The target is Replication protein A 14 kDa subunit B from flowering plants (Mesangiospermae): MDTSNPAVFVNMELLRMYVGRKVRAVIQVIRSEGGVIIGKSTDEQQLVIKGTPPSFPLTTFVEVIGIADSNQSIRAEIWTNFGDTFDTYAYNQLCQLANGEYKHLFL

The starting binder is an antibody Fv: VH: QVQLVQSGAEVKKPGASVKVSCKAFGYTFTKDYIHWVRQAPGQGLEWVGWIKARNGRTNYAQKFQGRVTMTRDTSISTAYMELSRLRSDDTAVYYCARNRDSSFALDIWGQGTMVTVSS VL: DIQMTQSPSSVSASVGDRVTIACRASESIYNSLNWYQQRPGKAPQLLIYAADKLESGVPSRFSGSGSGTDFTLTINSLQPEDFATYYCQQSLGKPYTFGGGTKLEIK

Folding the sequences together gives this model.
Amino acid sequence: MDTSNPAVFVNMELLRMYVGRKVRAVIQVIRSEGGVIIGKSTDEQQLVIKGTPPSFPLTTFVEVIGIADSNQSIRAEIWTNFGDTFDTYAYNQLCQLANGEYKHLFL
Amino acid sequence: QVQLVQSGAEVKKPGASVKVSCKAFGYTFTKDYIHWVRQAPGQGLEWVGWIKARNGRTNYAQKFQGRVTMTRDTSISTAYMELSRLRSDDTAVYYCARNRDSSFALDIWGQGTMVTVSS
Amino acid sequence: DIQMTQSPSSVSASVGDRVTIACRASESIYNSLNWYQQRPGKAPQLLIYAADKLESGVPSRFSGSGSGTDFTLTINSLQPEDFATYYCQQSLGKPYTFGGGTKLEIK
């Protein structure tokens, strides 16, 4: 794992500010189509996950780490199952902290 | 079985506000979103916004930001759309519609509420 | 905003005909495209979601295809009840814009 360029915690609203950067996000998997996964962000917008999915089955909630390649898509490198329930409210609070006055603790 | 039932037609003057209701039957109201879509006479469909029934979070089209307020009352499975500072080009049929989470499509529509804005 | 362009704006056809309606997005929406039918004086009804998936209860003579920016709705063996206006809608990003509609009329 490359630790020299830590992934920024994002939800959909924050993703737009980090195009071209390494990000991490939690998504609810909705469907697969044409080599991508369509997911719902923790702030309830659709986003597109590109890249080869892992060989293991995905749970409903998955963390992806990858490059934000548009204001609505991530090219995923790392996938981590988070199970079939997830506290999206808490995650959005984490995203705000990680990108606000406490940003220095996450970098 | 599954349906959305809207409040009746409204006639308003320019500058007034209107509040349209949308009551859900036959499904778990709090699992899904309610979208509002309008259609001016003889025209196409225009997306206004959505509300998530569970938590009241909203998203509005920029065109309506500042004039539209969407709310819900989960105890009576009812969503509301209020549009303020009405003008004649707000004359339209206003529909509520359910967003089914797995498809992001509007699978159940209310019957529509005609709102007429005239002097 | 993602613009959705439908063509033709109207079409005349006979019962039994095959009709194709086109929808184009101003940028890729992947397969996040829905089709609706609206009969005169009625609310719209969902026909197709995710570009090519038939909604429950919709006759199999309706089909959708396409991905990215170019999509089609096809009606095989047109029936009297199919005379209506058809709308596409992108569901990838807000505002969730509709096409201008295609009115299908009896010849």

The site lies mostly on target strands, where nonpolar I30, V36, I38 and V48 sit among charged R31, E33, K40 and E44 and polar Q28, Q45 and Q46. It extends to loop residue Q72 and helical Y89. Numbering is sequential along each chain and follows no antibody scheme.

All structures and binding outcomes here are predictions, with no measurements behind them. Each candidate is built on and compared with the baseline, the best design so far.

## Candidate 1

Heavy-chain F104I + light-chain Y30F + S32E seems, in the prediction, to hurt binding badly. In the baseline, heavy-chain F104 in CDR-H3 rests against target I30, K40 and Q46. Light-chain Y30 covers target V36 and V48, while light-chain S32 hydrogen-bonds to target R31 and Q46. The swaps remove a ring and a tyrosine hydroxyl and add a charge, but there is no reliable pose to show which matters.

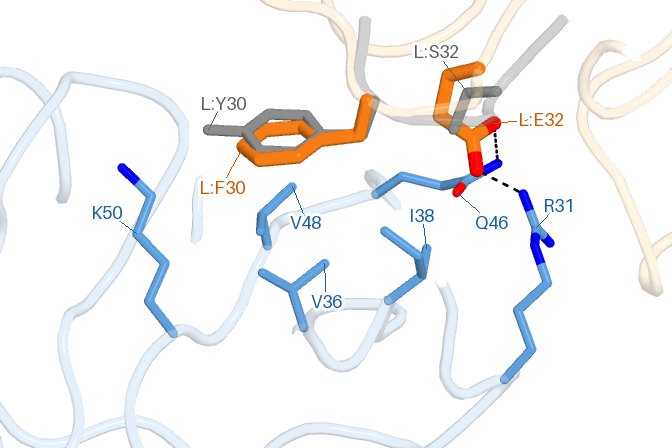
Light-chain Y30F + S32E near target R31, V36, Q46 and V48, with old side chains gray, new ones orange and target residues blue. Throughout, dashed lines are the polar contacts of just the one model drawn; the description keeps to bonds found in a majority of the models.

## Candidate 2

With heavy-chain Y33F + K52R + light-chain S91G, predicted binding goes down sharply. Heavy-chain Y33 hydrogen-bonds to target K40 and E44, heavy-chain K52 forms a salt bridge with that glutamate, and the light-chain S91 backbone bonds to target Q46. Phenylalanine lacks the hydroxyl, arginine enlarges the charged group and glycine loosens the backbone. Any could contribute, since the new pose is uncertain.

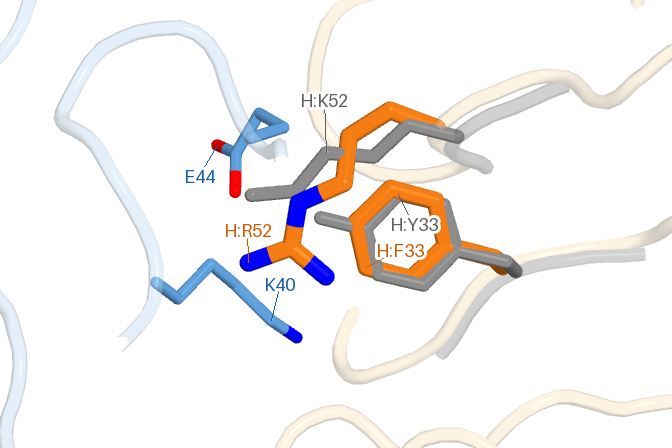
Heavy-chain Y33F + K52R beside target K40 and E44.

## Candidate 3

Modelled engagement of the target by the light-chain Y30W + L92K variant wanes greatly. Tryptophan may fit poorly where tyrosine meets target V36 and V48. Lysine adds charge at a CDR-L3 position whose backbone bonds to target Q72. Without a dependable pose, neither explanation can be checked.

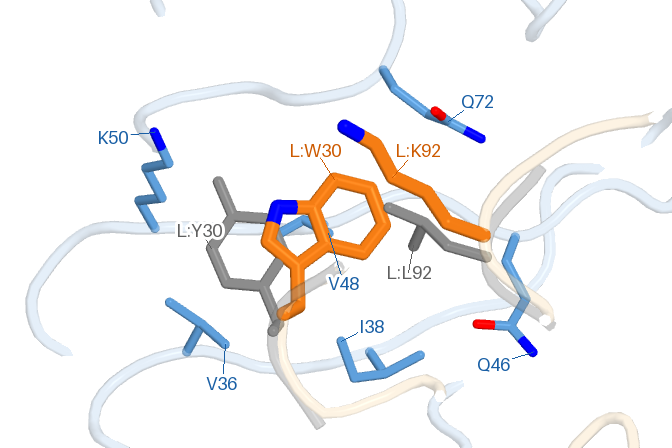
Light-chain Y30W + L92K overlaid on the baseline pose, near target V36, V48 and Q72.

## Candidate 4

The heavy-chain R57A + light-chain N31A + G93V variant is predicted to bind worse. Light-chain N31 hydrogen-bonds to target R31 and E33, whereas the other replaced residues only graze the target. Losing that polar side chain is a plausible cost, though the variant cannot be placed reliably.

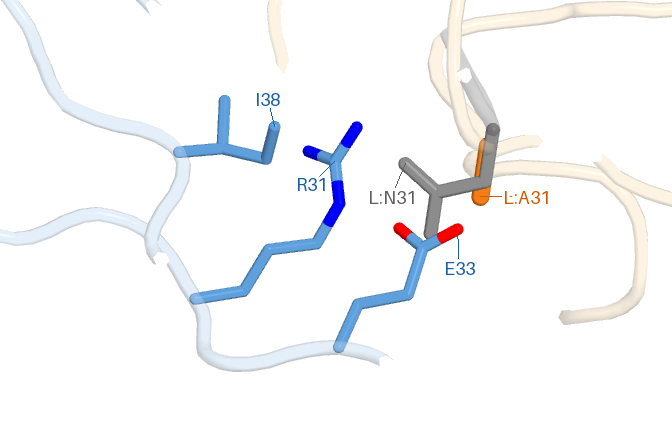
Light-chain N31A beside target R31, E33 and I38.

## Candidate 5

With heavy-chain Y33N + D101M + light-chain S91Y applied, binding is expected to be greatly reduced. Heavy-chain D101 hydrogen-bonds to target Q28 and pairs with the charge of target K40, roles that suit methionine poorly. The other swaps shorten a side chain touching target E44 and add bulk near target Q46. The resulting pose is unresolved.

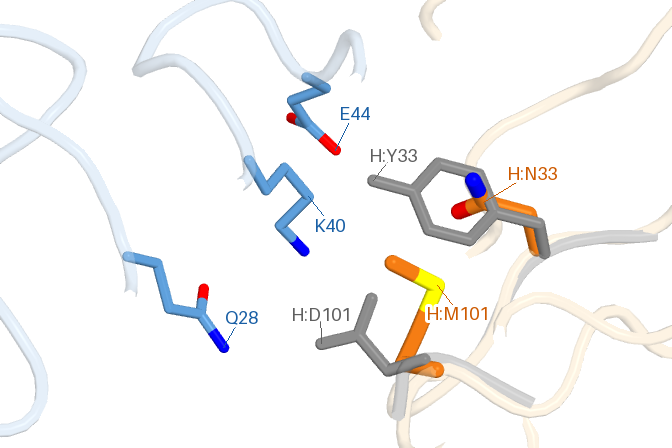
Heavy-chain Y33N + D101M overlaid on the baseline pose, near target Q28, K40 and E44.

## Candidate 6

Light-chain Y30Q + S91Y appears to hurt computed binding. Glutamine offers no aromatic face to target V36 and V48, and the new tyrosine may crowd target Q46. Both ideas are inferences from the baseline, as the variant has no trustworthy pose.

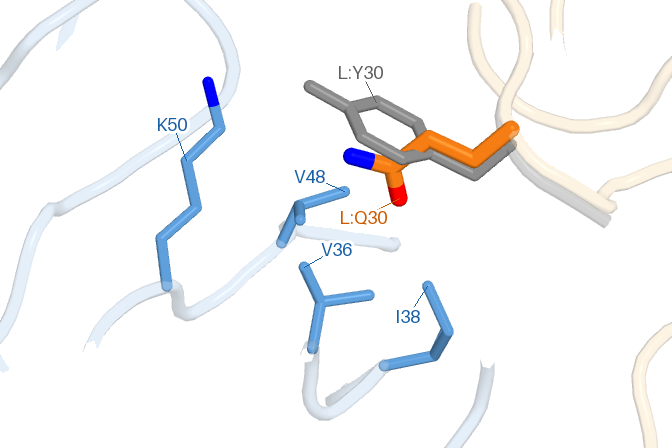
Light-chain Y30Q overlaid on the baseline pose, near target V36, I38, V48 and K50.

## Candidate 7

Under heavy-chain Y33A + light-chain A50K + S91F, predicted binding drops steeply. Alanine removes the ring lying against target E44, lysine puts positive charge beside target R31, and phenylalanine adds bulk near target Q46. Lost packing, repulsion and crowding are all possible, but the new contacts are unknown.

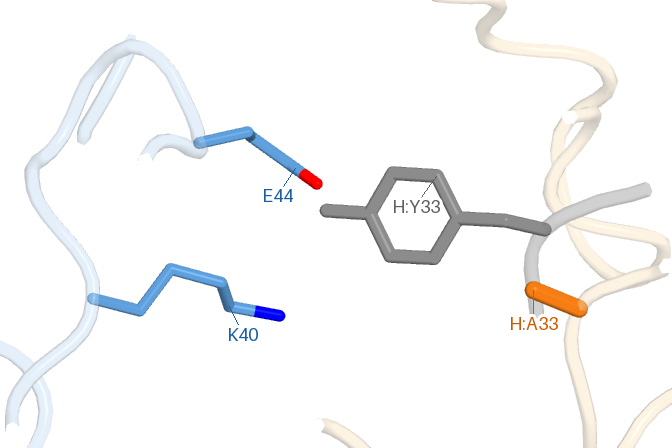
Heavy-chain Y33A beside target K40 and E44.

## Candidate 8

Computed engagement by the heavy-chain N55K + D101W variant weakens severely. Heavy-chain N55 only brushes target E44, while tryptophan replaces the acidic partner of target K40 with a large ring. That polar spot may not accommodate it, though no firm pose confirms this.

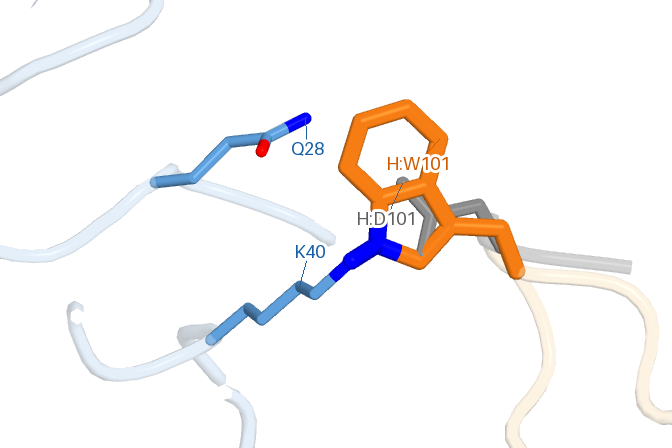
Heavy-chain D101W beside target Q28 and K40.

## Candidate 9

The heavy-chain D101L + S103R + light-chain G93N variant binds far worse in the prediction. Leucine cannot keep the salt bridge to target K40, and arginine brings like charge to a position skimming target R31. Light-chain G93 has little contact to lose. The pose is again uncertain, and the starting design remains the baseline.

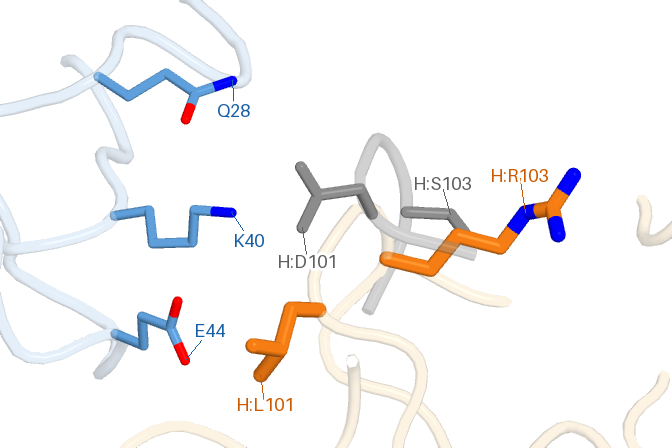
Heavy-chain D101L + S103R near target Q28, K40 and E44.

## Candidate 10

With heavy-chain D101N + light-chain N31D + G93P applied, predicted binding is enhanced. Heavy-chain N101 loses the bond to target Q28 and hydrogen-bonds to target K40, so the salt bridge appears dispensable. Light-chain D31 trades its hydrogen bonds for a salt bridge with target R31, despite sitting near acidic target E33.

Proline still barely reaches target Q72 but may stiffen CDR-L3, where light-chain L92 gains packing against target V48 and loses its backbone bond to target Q72. No swap is tested alone, and all are carried forward.

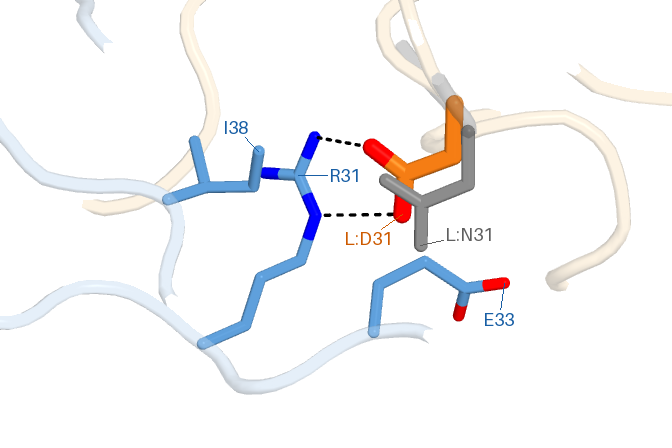
Light-chain N31D beside target R31, E33 and I38.

## Candidate 11

Light-chain L92M + K94F seems to help modelled binding. Where lysine only grazes target Q45, phenylalanine lies against target E44 and Q45, plausibly covering their side-chain carbons. Methionine keeps contact with target Q46 and Q72 but leaves target V48.

The pose also shifts. Heavy-chain F104 gains packing against target I30 and K40, while heavy-chain Y33 and N101 lose hydrogen bonds to that lysine. The benefit may therefore be spread across the interface. Both swaps join the baseline.

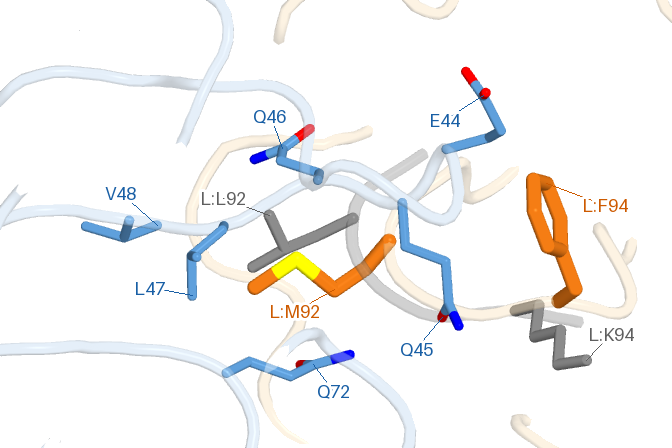
Light-chain L92M + K94F near target E44, Q45, Q46, V48 and Q72.

## Candidate 12

With heavy-chain Y33S + light-chain M92L, computed binding goes down. Serine gives up tyrosine's hydrogen bond and packing with target E44, and light-chain F94 also stops packing there. Leucine touches target Q46 and Q72 as methionine does. New polar contacts elsewhere apparently fail to compensate, but neither swap can be blamed alone.

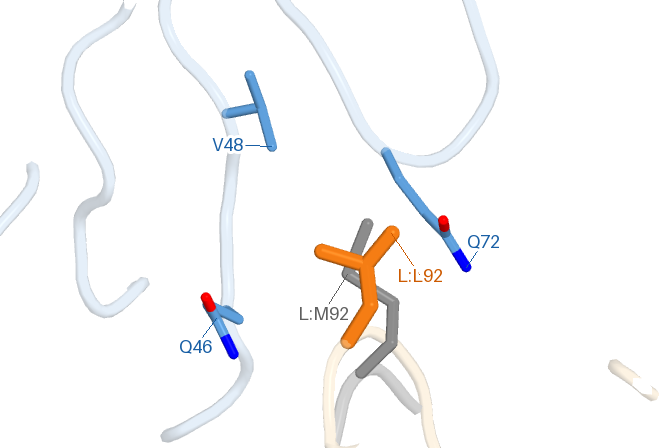
Light-chain M92L beside target Q46, V48 and Q72.

## Candidate 13

Predicted engagement by the heavy-chain S102T + S103G variant persists about unchanged. Before and after, these CDR-H3 positions only skim the surface around target I30 and K40, which may explain their tolerance of small side chains. The baseline stays.

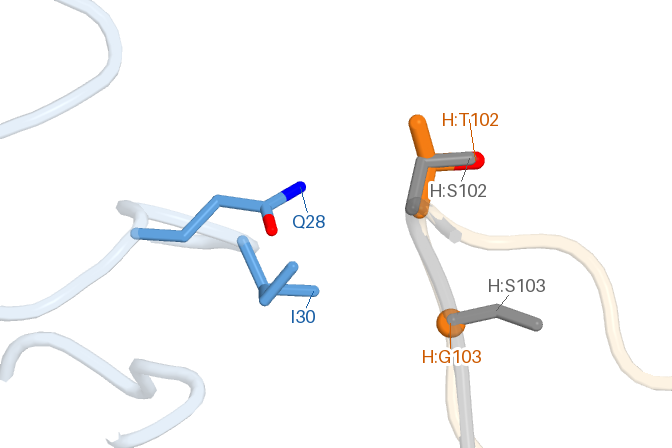
Heavy-chain S102T + S103G near target Q28 and I30.

## Candidate 14

The heavy-chain R54K + S102T + light-chain L33V variant is predicted to bind better. Heavy-chain position 54 and light-chain position 33 make no lasting target contact before or after, and threonine, like serine, only brushes target Q28 and I30. Light-chain K53 newly leans on target R31, but the swapped residues' own contacts do not explain the gain. All three swaps are kept.

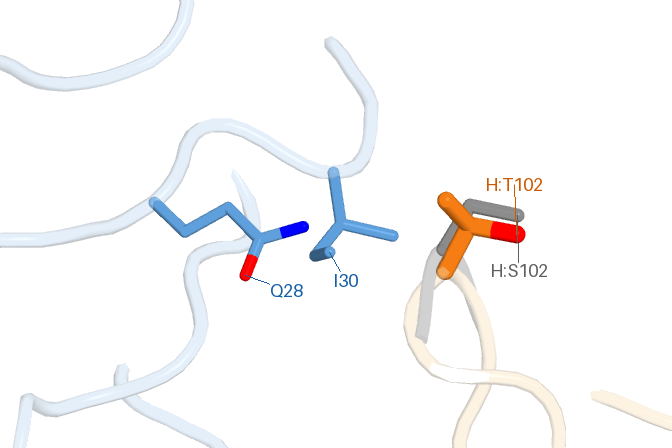
Heavy-chain S102T near target Q28 and I30.

## Candidate 15

With heavy-chain Y33S + light-chain S32G + S91A applied, expected binding is roughly maintained. Serine again loses hold of target E44, glycine drops a hydrogen bond to target Q46, and alanine remains marginal there.

New contacts may offset this: heavy-chain K52 packs against target E44, and the backbones of heavy-chain S103 and light-chain M92 bond to target K40 and Q46, respectively. The tyrosine is thus replaceable in this combination, but the swaps are not adopted.

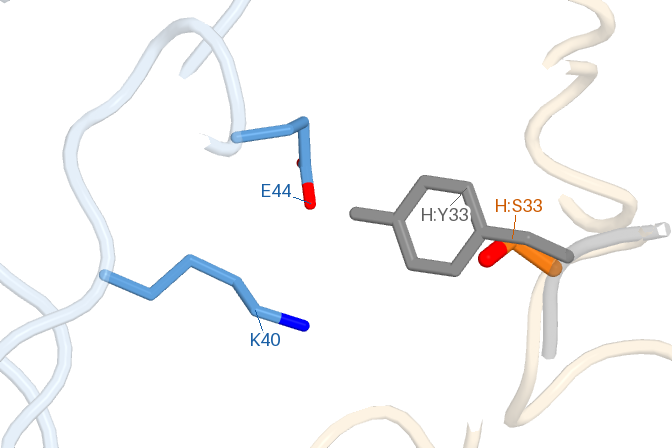
Heavy-chain Y33S beside target K40 and E44.

## The resulting design

The best design is candidate 14: VH: QVQLVQSGAEVKKPGASVKVSCKAFGYTFTKDYIHWVRQAPGQGLEWVGWIKAKNGRTNYAQKFQGRVTMTRDTSISTAYMELSRLRSDDTAVYYCARNRNTSFALDIWGQGTMVTVSS VL: DIQMTQSPSSVSASVGDRVTIACRASESIYDSVNWYQQRPGKAPQLLIYAADKLESGVPSRFSGSGSGTDFTLTINSLQPEDFATYYCQQSMPFPYTFGGGTKLEIK

It carries heavy-chain R54K + D101N + S102T and light-chain N31D + L33V + L92M + G93P + K94F. Its predicted binding is far better than the starting design's, with moderate confidence in the modelled interface.

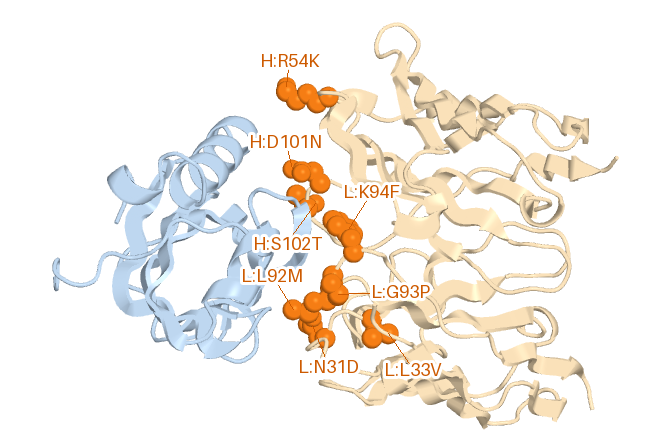
The final complex, with the target pale blue, the binder pale orange and changed side chains as orange spheres.

## What this target wants

The predictions favor aromatic packing surrounded by polar contacts. Heavy-chain F104 covers target I30, K40 and Q46, light-chain Y30 covers target V36, I38 and V48, and light-chain F94 covers target E44 and Q45. Flexible light-chain M92 adds packing against target Q46 and Q72.

Among polar partners, they favor acidic light-chain D31 opposite target R31, basic heavy-chain K52 and R57 around target E44, and a compact hydrogen-bonding residue at heavy-chain position 101 for target K40. Heavy-chain Y33 also holds target E44, though its importance depends on context.

They disfavor combinations with nonpolar bulk at heavy-chain position 101, aromatic rings at light-chain position 91, or replacements for light-chain Y30 or heavy-chain F104. Because every candidate combines swaps, these single-position preferences remain inferences.